An antibody Fv against a helix-turn-helix domain-containing protein

The starting design is an antibody Fv that spans a helix, several strand segments and the adjoining loops of its target, a helix-turn-helix domain-containing protein. All structures and binding effects described here are inferred by computation, and none has been observed experimentally.

Target sequence: MIVKEPVLKNRIRKIPKSFSWIDHRLVRQRYIESCSHEQSALYLFLVCVADARGLSYYADKSIMKQLNMDMNTLRQARSGLIKNNLIAWQEPIYQVLSLEPRVIPRGSGQMMSLAEVLAGAAGGGR

Starting design: VH: DVQLQESGPSLVKPSQTLSLTCSVTGDSVSRNWWSWIRKFPGNRLEYMGFVSDSGSPRYNPSLKSRISITRDTSKNQYYLDLNSVTTEDTATYYCANHTLVYWGQGTLVTVSA VL: DIVLTQSPATLSVTPGNSVSLSCRASQSIEIMLHWYQQKSHESPRLLIKYADRLESGIPSRFSGSGSGTDFTLSINSVETEDFGMYFCQQAETGIKTFGGGTKLEIK

The predicted pose of the binder on its target:
């Protein structure tokens, strides 16, 4: 069993008074595998600026400057995140969405959660 | 859940100001963004504008500064004022949320002498 | 300005048959296209978000497709309650625009 030691013991971070959070299922349920690098950068930015309901608003030019993206890259990254059901956007409002349950393909024995995910693919509201 | 209800006069004379109220229940006007839309005779829809959760509005340029969208958070209402109306402003007026999921029932406003 | 052109203007169909409605944008709007139904004396009802996402509570016989400039709403096995007006709406800009609508009527 490998015991993990801090690489820099005096630099262990602490939770600040103001912070954002990311659902562990983003990795554990493989949502991140569907994301390009630009989509992941945009998602991180939106999580960082969102309020408690996942809402924020930002002009395209501001996001382009902060993430070093051109307009086509931003539009494509935004569309990709929407297609992956990770965000919603209706100019000028962004919403970071709650993650829908995701079924990992096994080839047999589907769970009801697969049917529920497919039935809910068109809507984020539950 | 969220319900929206339009109210105001059904008849307005040309050159007057059309004023409508949207009453919101099931949500707070101060916490969300809210829209006005109208449907002309002949089934053409026009998005008129919105007011943000901070009270800042944005308007369809086609309305050329004739439009004002305001709110009263203590009454949980928001408002449409459309100045200097003509018969071409005859339409069914709807209030809705910013994502256009929740709509009021609509109110027909006729502009005629 | 982004102009949405819907076709046909009127579509007559016998219940049980399937139909497709077209919406074309004057410039690319990626997937930022929503579909609404409006029956007589009712408010518009959201059917499809982001070109192909079925809204919660909408029957699965409705589906959407397309991206960029060409979009389609499909209704598989039309039912009598489906007759009415259908509008596309672009959400690429904060001031939204709507297509001119397609009237779905009984043949």

Residues are numbered sequentially along each chain, and binder residues are marked heavy or light. The light chain covers the target helix bearing Arg75, Ser79, Ile82 and Lys83, and reaches the strand at Trp89. The heavy chain lies over target Tyr57, Pro92 and Ile93 and extends to target Arg53. Both chains meet target Gln90 and Glu91. Each variant is built from, and compared with, the parent sequence, meaning the best design up to that point.

All told, the variant combining light Ser28Asn and light Gly94Tyr is predicted to bind the target much more weakly. In the parent sequence, the backbones of light Ser28 and Gly94 hydrogen-bond to target Arg75 and Glu91, respectively. The variant cannot be placed reliably on the target, so its contacts are unknown, and this pair alone does not show which substitution is responsible.

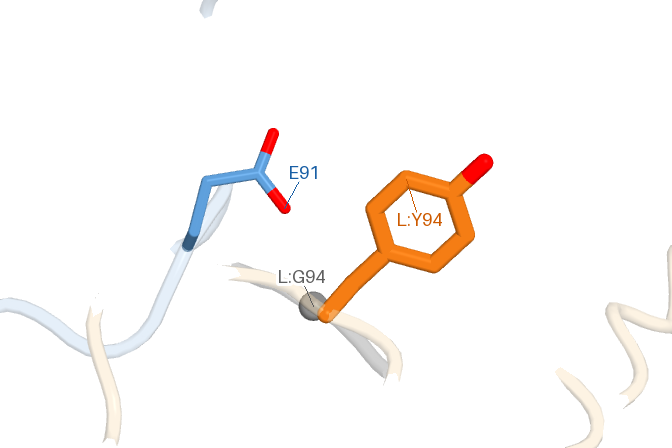
Light Gly94Tyr near target Glu91, with the old side chain in gray, the new one in orange and target residues in blue, as in all the close-ups. These views use one predicted model apiece and draw its polar contacts as dashes; some don't hold up in repeat predictions, and the text doesn't count them.

Heavy Thr99Gly leaves predicted binding level with the parent sequence. The threonine in CDR-H3 rests against target Gln90, whereas glycine forms a backbone hydrogen bond to it, and light Lys96 loses its own contact with Gln90. The new bond may offset the lost packing. Threonine is retained.

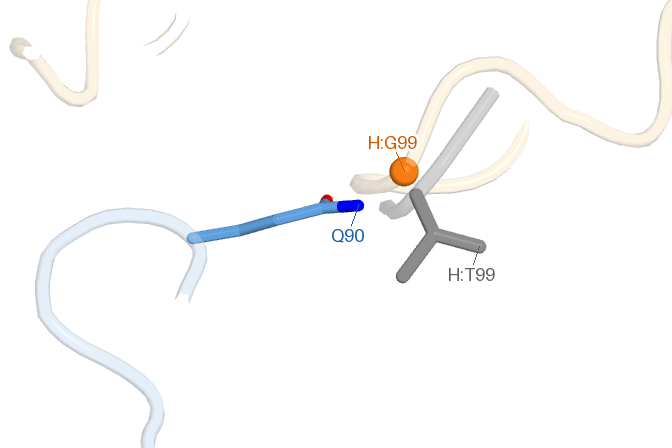
Heavy Thr99Gly and target Gln90.

If the binder undergoes light Leu54Ile, its complex with the target is expected to form about as readily. Neither side chain at this CDR-L2 position keeps a lasting contact with the target, so exchanging similar hydrophobic residues probably changes little at the interface. Leucine stays.

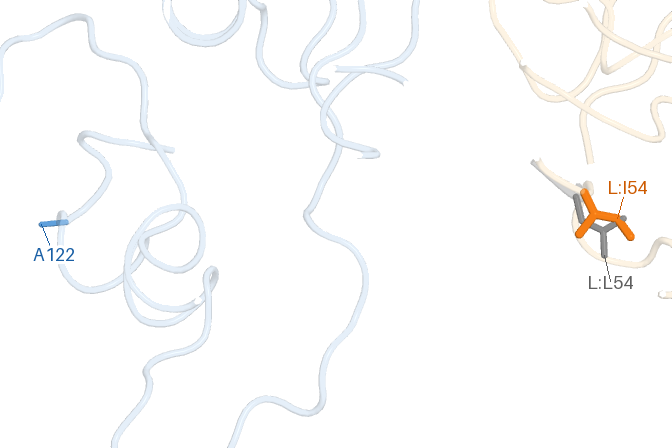
Light Leu54Ile, shown with target Ala122.

With heavy Arg58Asn, the binder is predicted to hold the target less well. The arginine in CDR-H2 forms a salt bridge with target Glu91, and the variant has no dependable modelled orientation. Asparagine is shorter and uncharged, so loss of that charge pairing is the likely cause. The substitution is dropped.

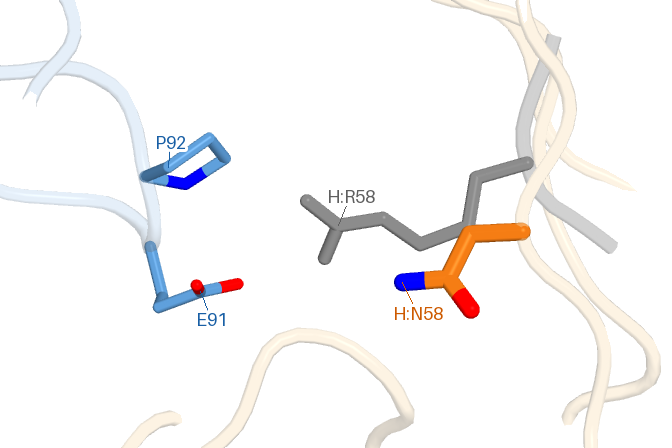
Heavy Arg58Asn beside target Glu91 and Pro92.

Light Glu30Gln with light Lys96Leu appears inconsequential for predicted binding. Light Glu30 lies along target Arg75 and forms a salt bridge with it, while the neutral glutamine sits against target Ser79. Light Leu96 only grazes target Gln90, which the lysine contacts more fully. The backbone hydrogen bonds from heavy Arg31 to target Arg53 and from light Gly94 to target Glu91 also disappear. Light Glu92 gains packing against Arg75, which may compensate in part, but the contacts do not fully explain the even result. Neither substitution is kept.

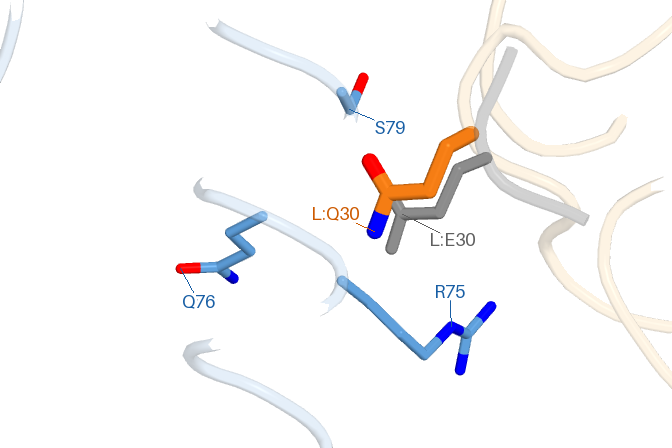
Light Glu30Gln with target Arg75, Gln76 and Ser79.

With heavy Trp33Phe and light Arg53Gln, the modelled interaction with the target benefits. In CDR-H1, phenylalanine covers the same target residues as tryptophan, namely Tyr57, Pro92 and Ile93, so a smaller ring seems sufficient for this largely nonpolar patch. In CDR-L2, the arginine hydrogen-bonds to target Asn85 and the backbones of Ile82 and Lys83, while glutamine keeps only the bond to Ile82. Heavy His98 gains a hydrogen bond to the target Gln90 backbone. A better ring fit or less positive charge near target Lys83 could each help, but their effects cannot be separated. Both substitutions enter the parent sequence.

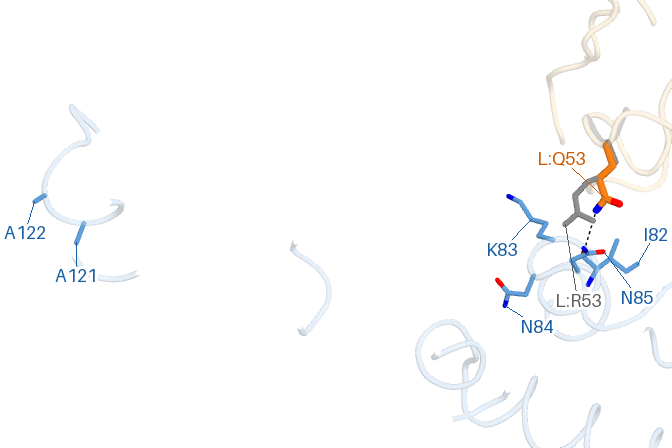
Light Arg53Gln with target Ile82, Lys83, Asn84, Asn85, Ala121 and Ala122.

Overall, the variant carrying light Glu30Gln and light Gly94Asn is computed to bind more weakly. Light Gln30 still touches target Arg75 but cannot form the salt bridge. Light Asn94 lies against target Glu91 in place of glycine's backbone hydrogen bond. Heavy Arg58 loses its salt bridge to Glu91, and heavy Arg31 its backbone bond to target Arg53. Since light Glu30Gln is tolerated in the earlier pairing, suspicion falls on position 94, although the backgrounds differ. The parent sequence stands.

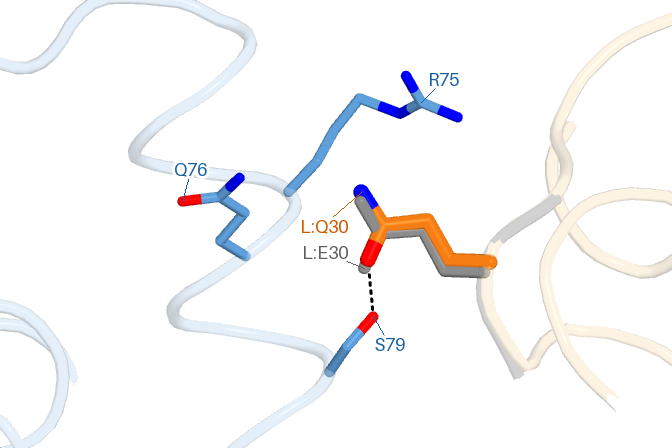
Light Glu30Gln near target Arg75, Gln76 and Ser79.

For heavy Arg31Ser, predicted binding is flat against the parent sequence. The arginine in CDR-H1 hydrogen-bonds through its backbone to target Arg53, while placing its positive charge near that of the target residue. Serine removes the like-charge pairing and keeps the bond, suggesting that any repulsion costs little. The substitution is not adopted.

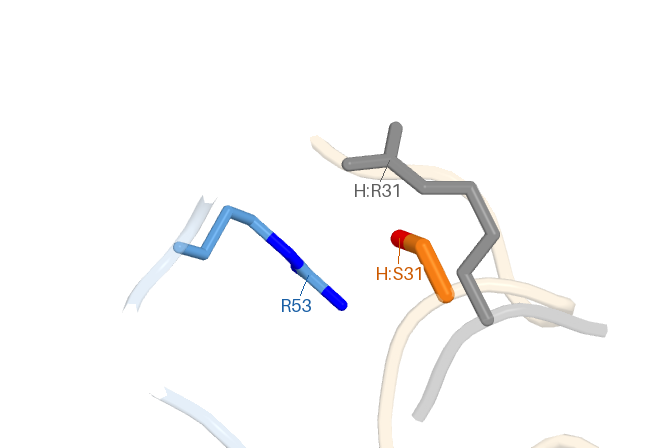
Heavy Arg31Ser and target Arg53.

If the binder takes on light Ile31Thr and light Lys96Asp, the complex is expected to form far less readily. Light Ile31 nestles against Ser79, Ile82 and Lys83 of the target helix, and light Lys96 lies against target Gln90. No reliable arrangement emerges for the variant. Threonine offers the helix less hydrophobic surface, and aspartate brings negative charge toward the region of target Glu91. Either could be costly, and both are discarded.

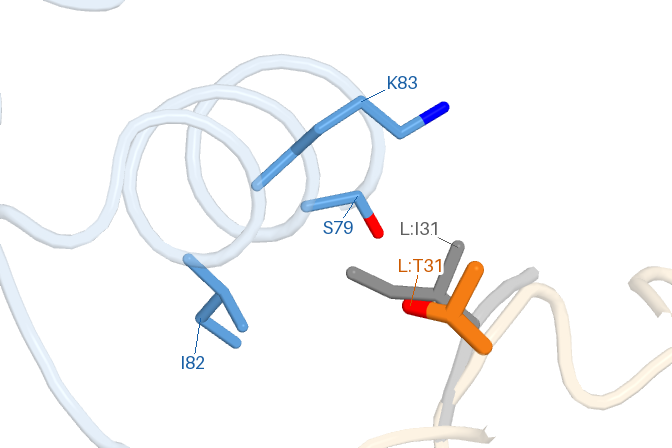
Light Ile31Thr with target Ser79, Ile82 and Lys83.

With heavy Thr99Ile and light Tyr50Ser, the modelled grip on the target is worse. Heavy Ile99 keeps the contact with target Gln90 and adds a backbone hydrogen bond, and light Ala91 also comes against Gln90. In CDR-L2, however, light Tyr50 covers target Ile82 and Ala88 and hydrogen-bonds to the Trp89 backbone, whereas serine only brushes Ile82. Losing the tyrosine is the likelier cause, though it is not isolated here. Neither substitution is carried forward.

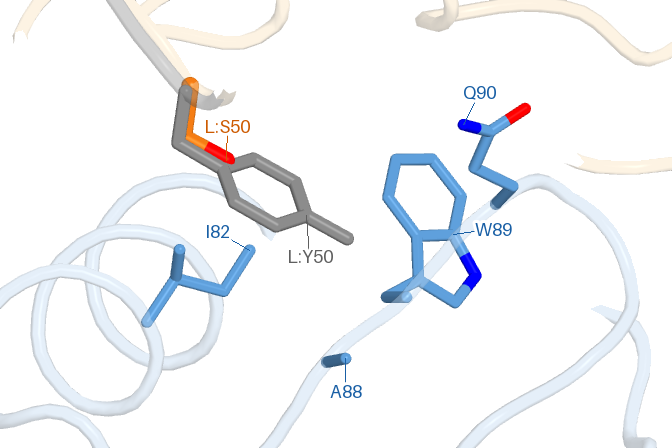
Light Tyr50Ser with target Ile82, Ala88, Trp89 and Gln90.

Light Gly94Tyr on its own appears strongly detrimental to predicted binding. The tyrosine in CDR-L3 preserves the backbone hydrogen bond to target Glu91 and adds side-chain contact, but the salt bridge between heavy Arg58 and Glu91 is lost. The same bridge disappears in the light Asn94 variant, suggesting that these side chains crowd the glutamate and disturb its pairing. This substitution could also account for the result of its earlier combination with light Ser28Asn. Glycine stays.

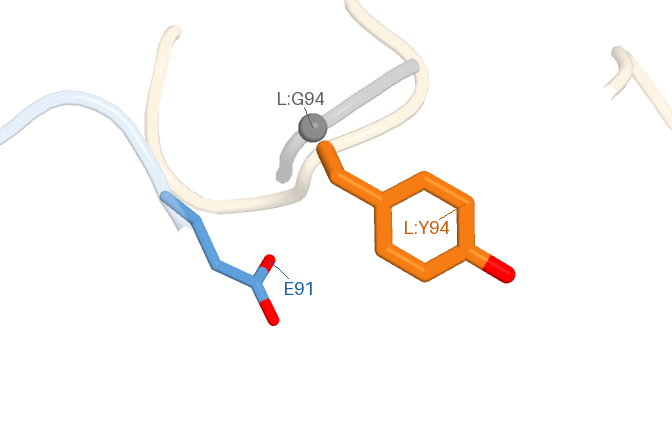
Light Gly94Tyr and target Glu91.

The predicted interaction between the target and the heavy His98Phe variant improves. The histidine in CDR-H3 hydrogen-bonds to the backbones of target Gln90 and Glu91 and rests against Gln90 and Ile93. Phenylalanine gives up the hydrogen bonds but keeps the packing. Light Ala91 now meets Gln90, and light Gly94 adds a backbone-to-backbone hydrogen bond with Glu91. A nonpolar ring probably suits the surface beside Ile93 and may let CDR-L3 settle closer. This variant becomes the parent sequence.

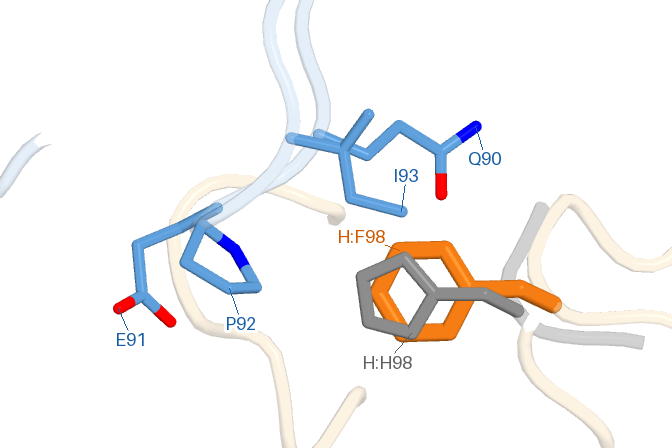
Heavy His98Phe with target Gln90, Glu91, Pro92 and Ile93.

All told, the light Tyr50Lys variant is predicted to bind much more weakly. The tyrosine lies against target Ile82 and hydrogen-bonds to the Trp89 backbone, while the lysine variant has no trustworthy placement. A flexible, charged side chain is probably a poor replacement for a rigid ring on this hydrophobic surface. Tyrosine is retained.

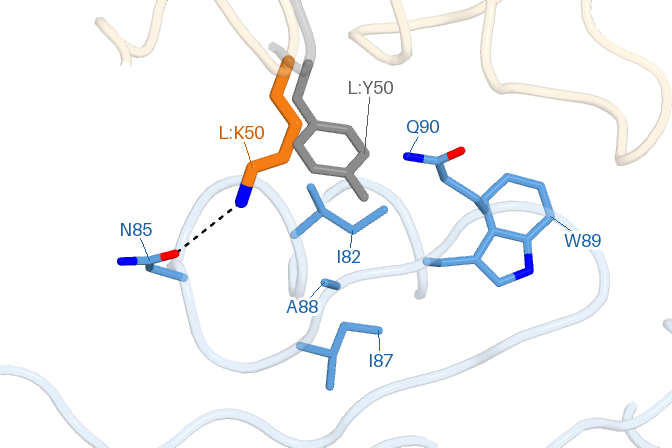
Light Tyr50Lys with target Ile82, Asn85, Ile87, Ala88, Trp89 and Gln90.

Light Ser28Arg leaves computed binding about where it is in the parent sequence. Both residues hydrogen-bond to target Arg75 through the CDR-L1 backbone, which may be why the side chain matters little. Light Met32 loses contact with target Ile82 without an evident penalty. Serine stays.

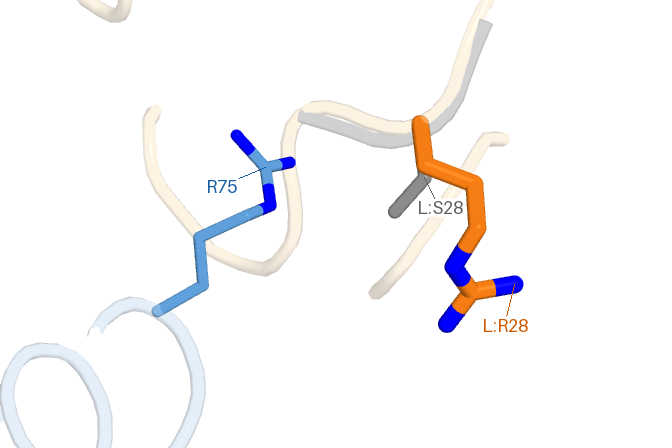
Light Ser28Arg and target Arg75.

If the binder undergoes heavy Arg31Leu, the complex is expected to form just as readily. Leucine keeps the backbone hydrogen bond to target Arg53 and loses both the arginine's side-chain contact and its like-charge pairing. These changes may cancel, or both may be minor. The parent sequence is unchanged.

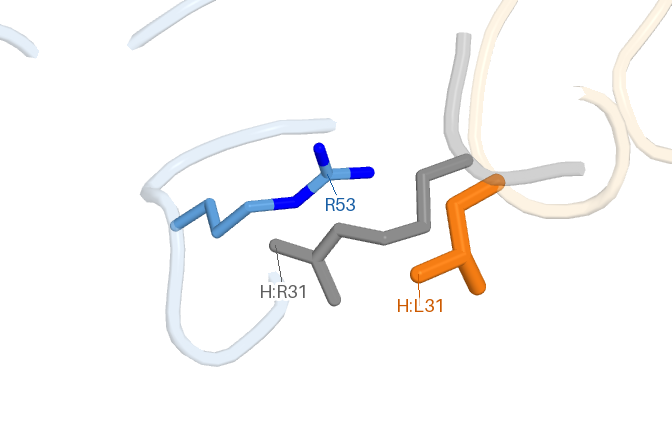
Heavy Arg31Leu and target Arg53.

With heavy Arg31Lys, the binder is predicted to hold the target about as well. Lysine retains a positive charge but no longer lies close against target Arg53, and the backbone hydrogen bond persists. Together with serine and leucine, this suggests that the position works mainly through its backbone. Arginine remains.

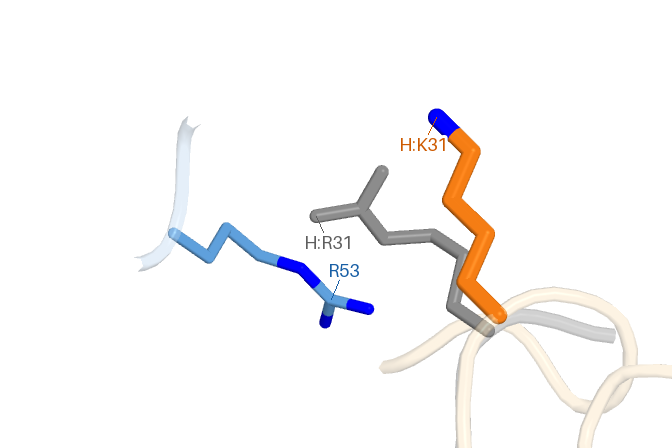
Heavy Arg31Lys and target Arg53.

Light Ile29Leu with light Tyr50Arg appears highly detrimental to modelled binding. Either residue at light position 29 only skims target Arg75. Light Arg50 still touches target Ile82 but lacks the tyrosine's hydrogen bond to the Trp89 backbone. Along the target helix, light Glu30 loses its salt bridge to Arg75, light Ile31 its contact with Ser79, and light Met32 its contact with Ile82. New contacts from heavy Phe98 to target Glu91 and Pro92, and from light Glu92 to target Trp89, evidently do not compensate. The lysine variant points to position 50 as the cause, although light Leu29 may contribute. Both substitutions are dropped.

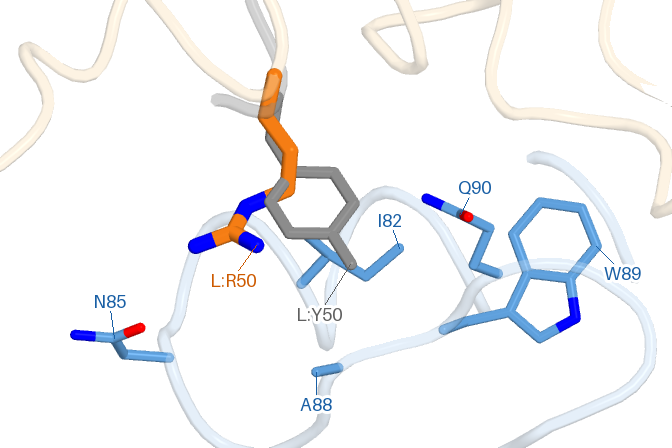
Light Tyr50Arg with target Ile82, Asn85, Ala88, Trp89 and Gln90.

The best design overall carries heavy Trp33Phe, heavy His98Phe and light Arg53Gln. It is predicted to bind far better than the starting design, with moderate confidence in the modelled interface.

Final design: VH: DVQLQESGPSLVKPSQTLSLTCSVTGDSVSRNFWSWIRKFPGNRLEYMGFVSDSGSPRYNPSLKSRISITRDTSKNQYYLDLNSVTTEDTATYYCANFTLVYWGQGTLVTVSA VL: DIVLTQSPATLSVTPGNSVSLSCRASQSIEIMLHWYQQKSHESPRLLIKYADQLESGIPSRFSGSGSGTDFTLSINSVETEDFGMYFCQQAETGIKTFGGGTKLEIK

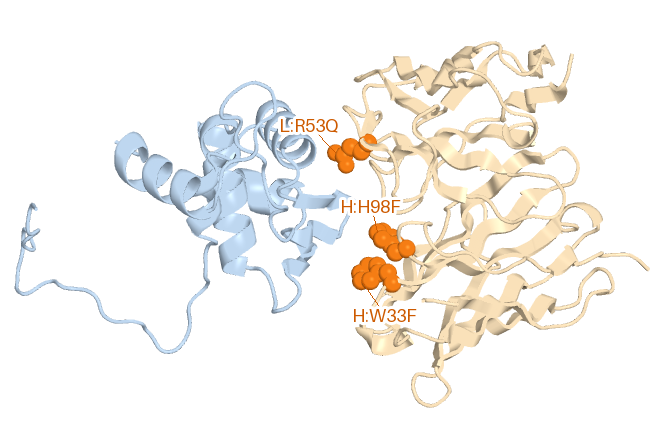
The whole final complex, with the target in pale blue, the binder in pale orange and the side chains that differ from the start as orange spheres.

Against this target, the predictions favor nonpolar rings around target Ile93: phenylalanine at heavy 98, beside target Gln90, and phenylalanine at heavy 33, over target Tyr57 and Pro92. They also favor tyrosine at light 50, which joins ring contact on target Ile82 to a hydrogen bond with the Trp89 backbone. At target Glu91, they favor arginine at heavy 58 for the salt bridge and glycine at light 94 to leave it room.

Along the target helix, the favored design has hydrophobic light Ile31 and Met32 at Ile82, neutral light Gln53 bonded to the backbone, and acidic light Glu30 and Glu92 at Arg75, although the Glu30 charge is dispensable in one pairing. Support for light Gln53 and heavy Phe33 comes only from their combination. Heavy 31 and 99 and light 28 and 54 tolerate the substitutions tried singly, without predicted gain. The predictions argue against bulk at light 94, small or positively charged replacements for light Tyr50, removal of the charge at heavy 58, and light Thr31 together with light Asp96.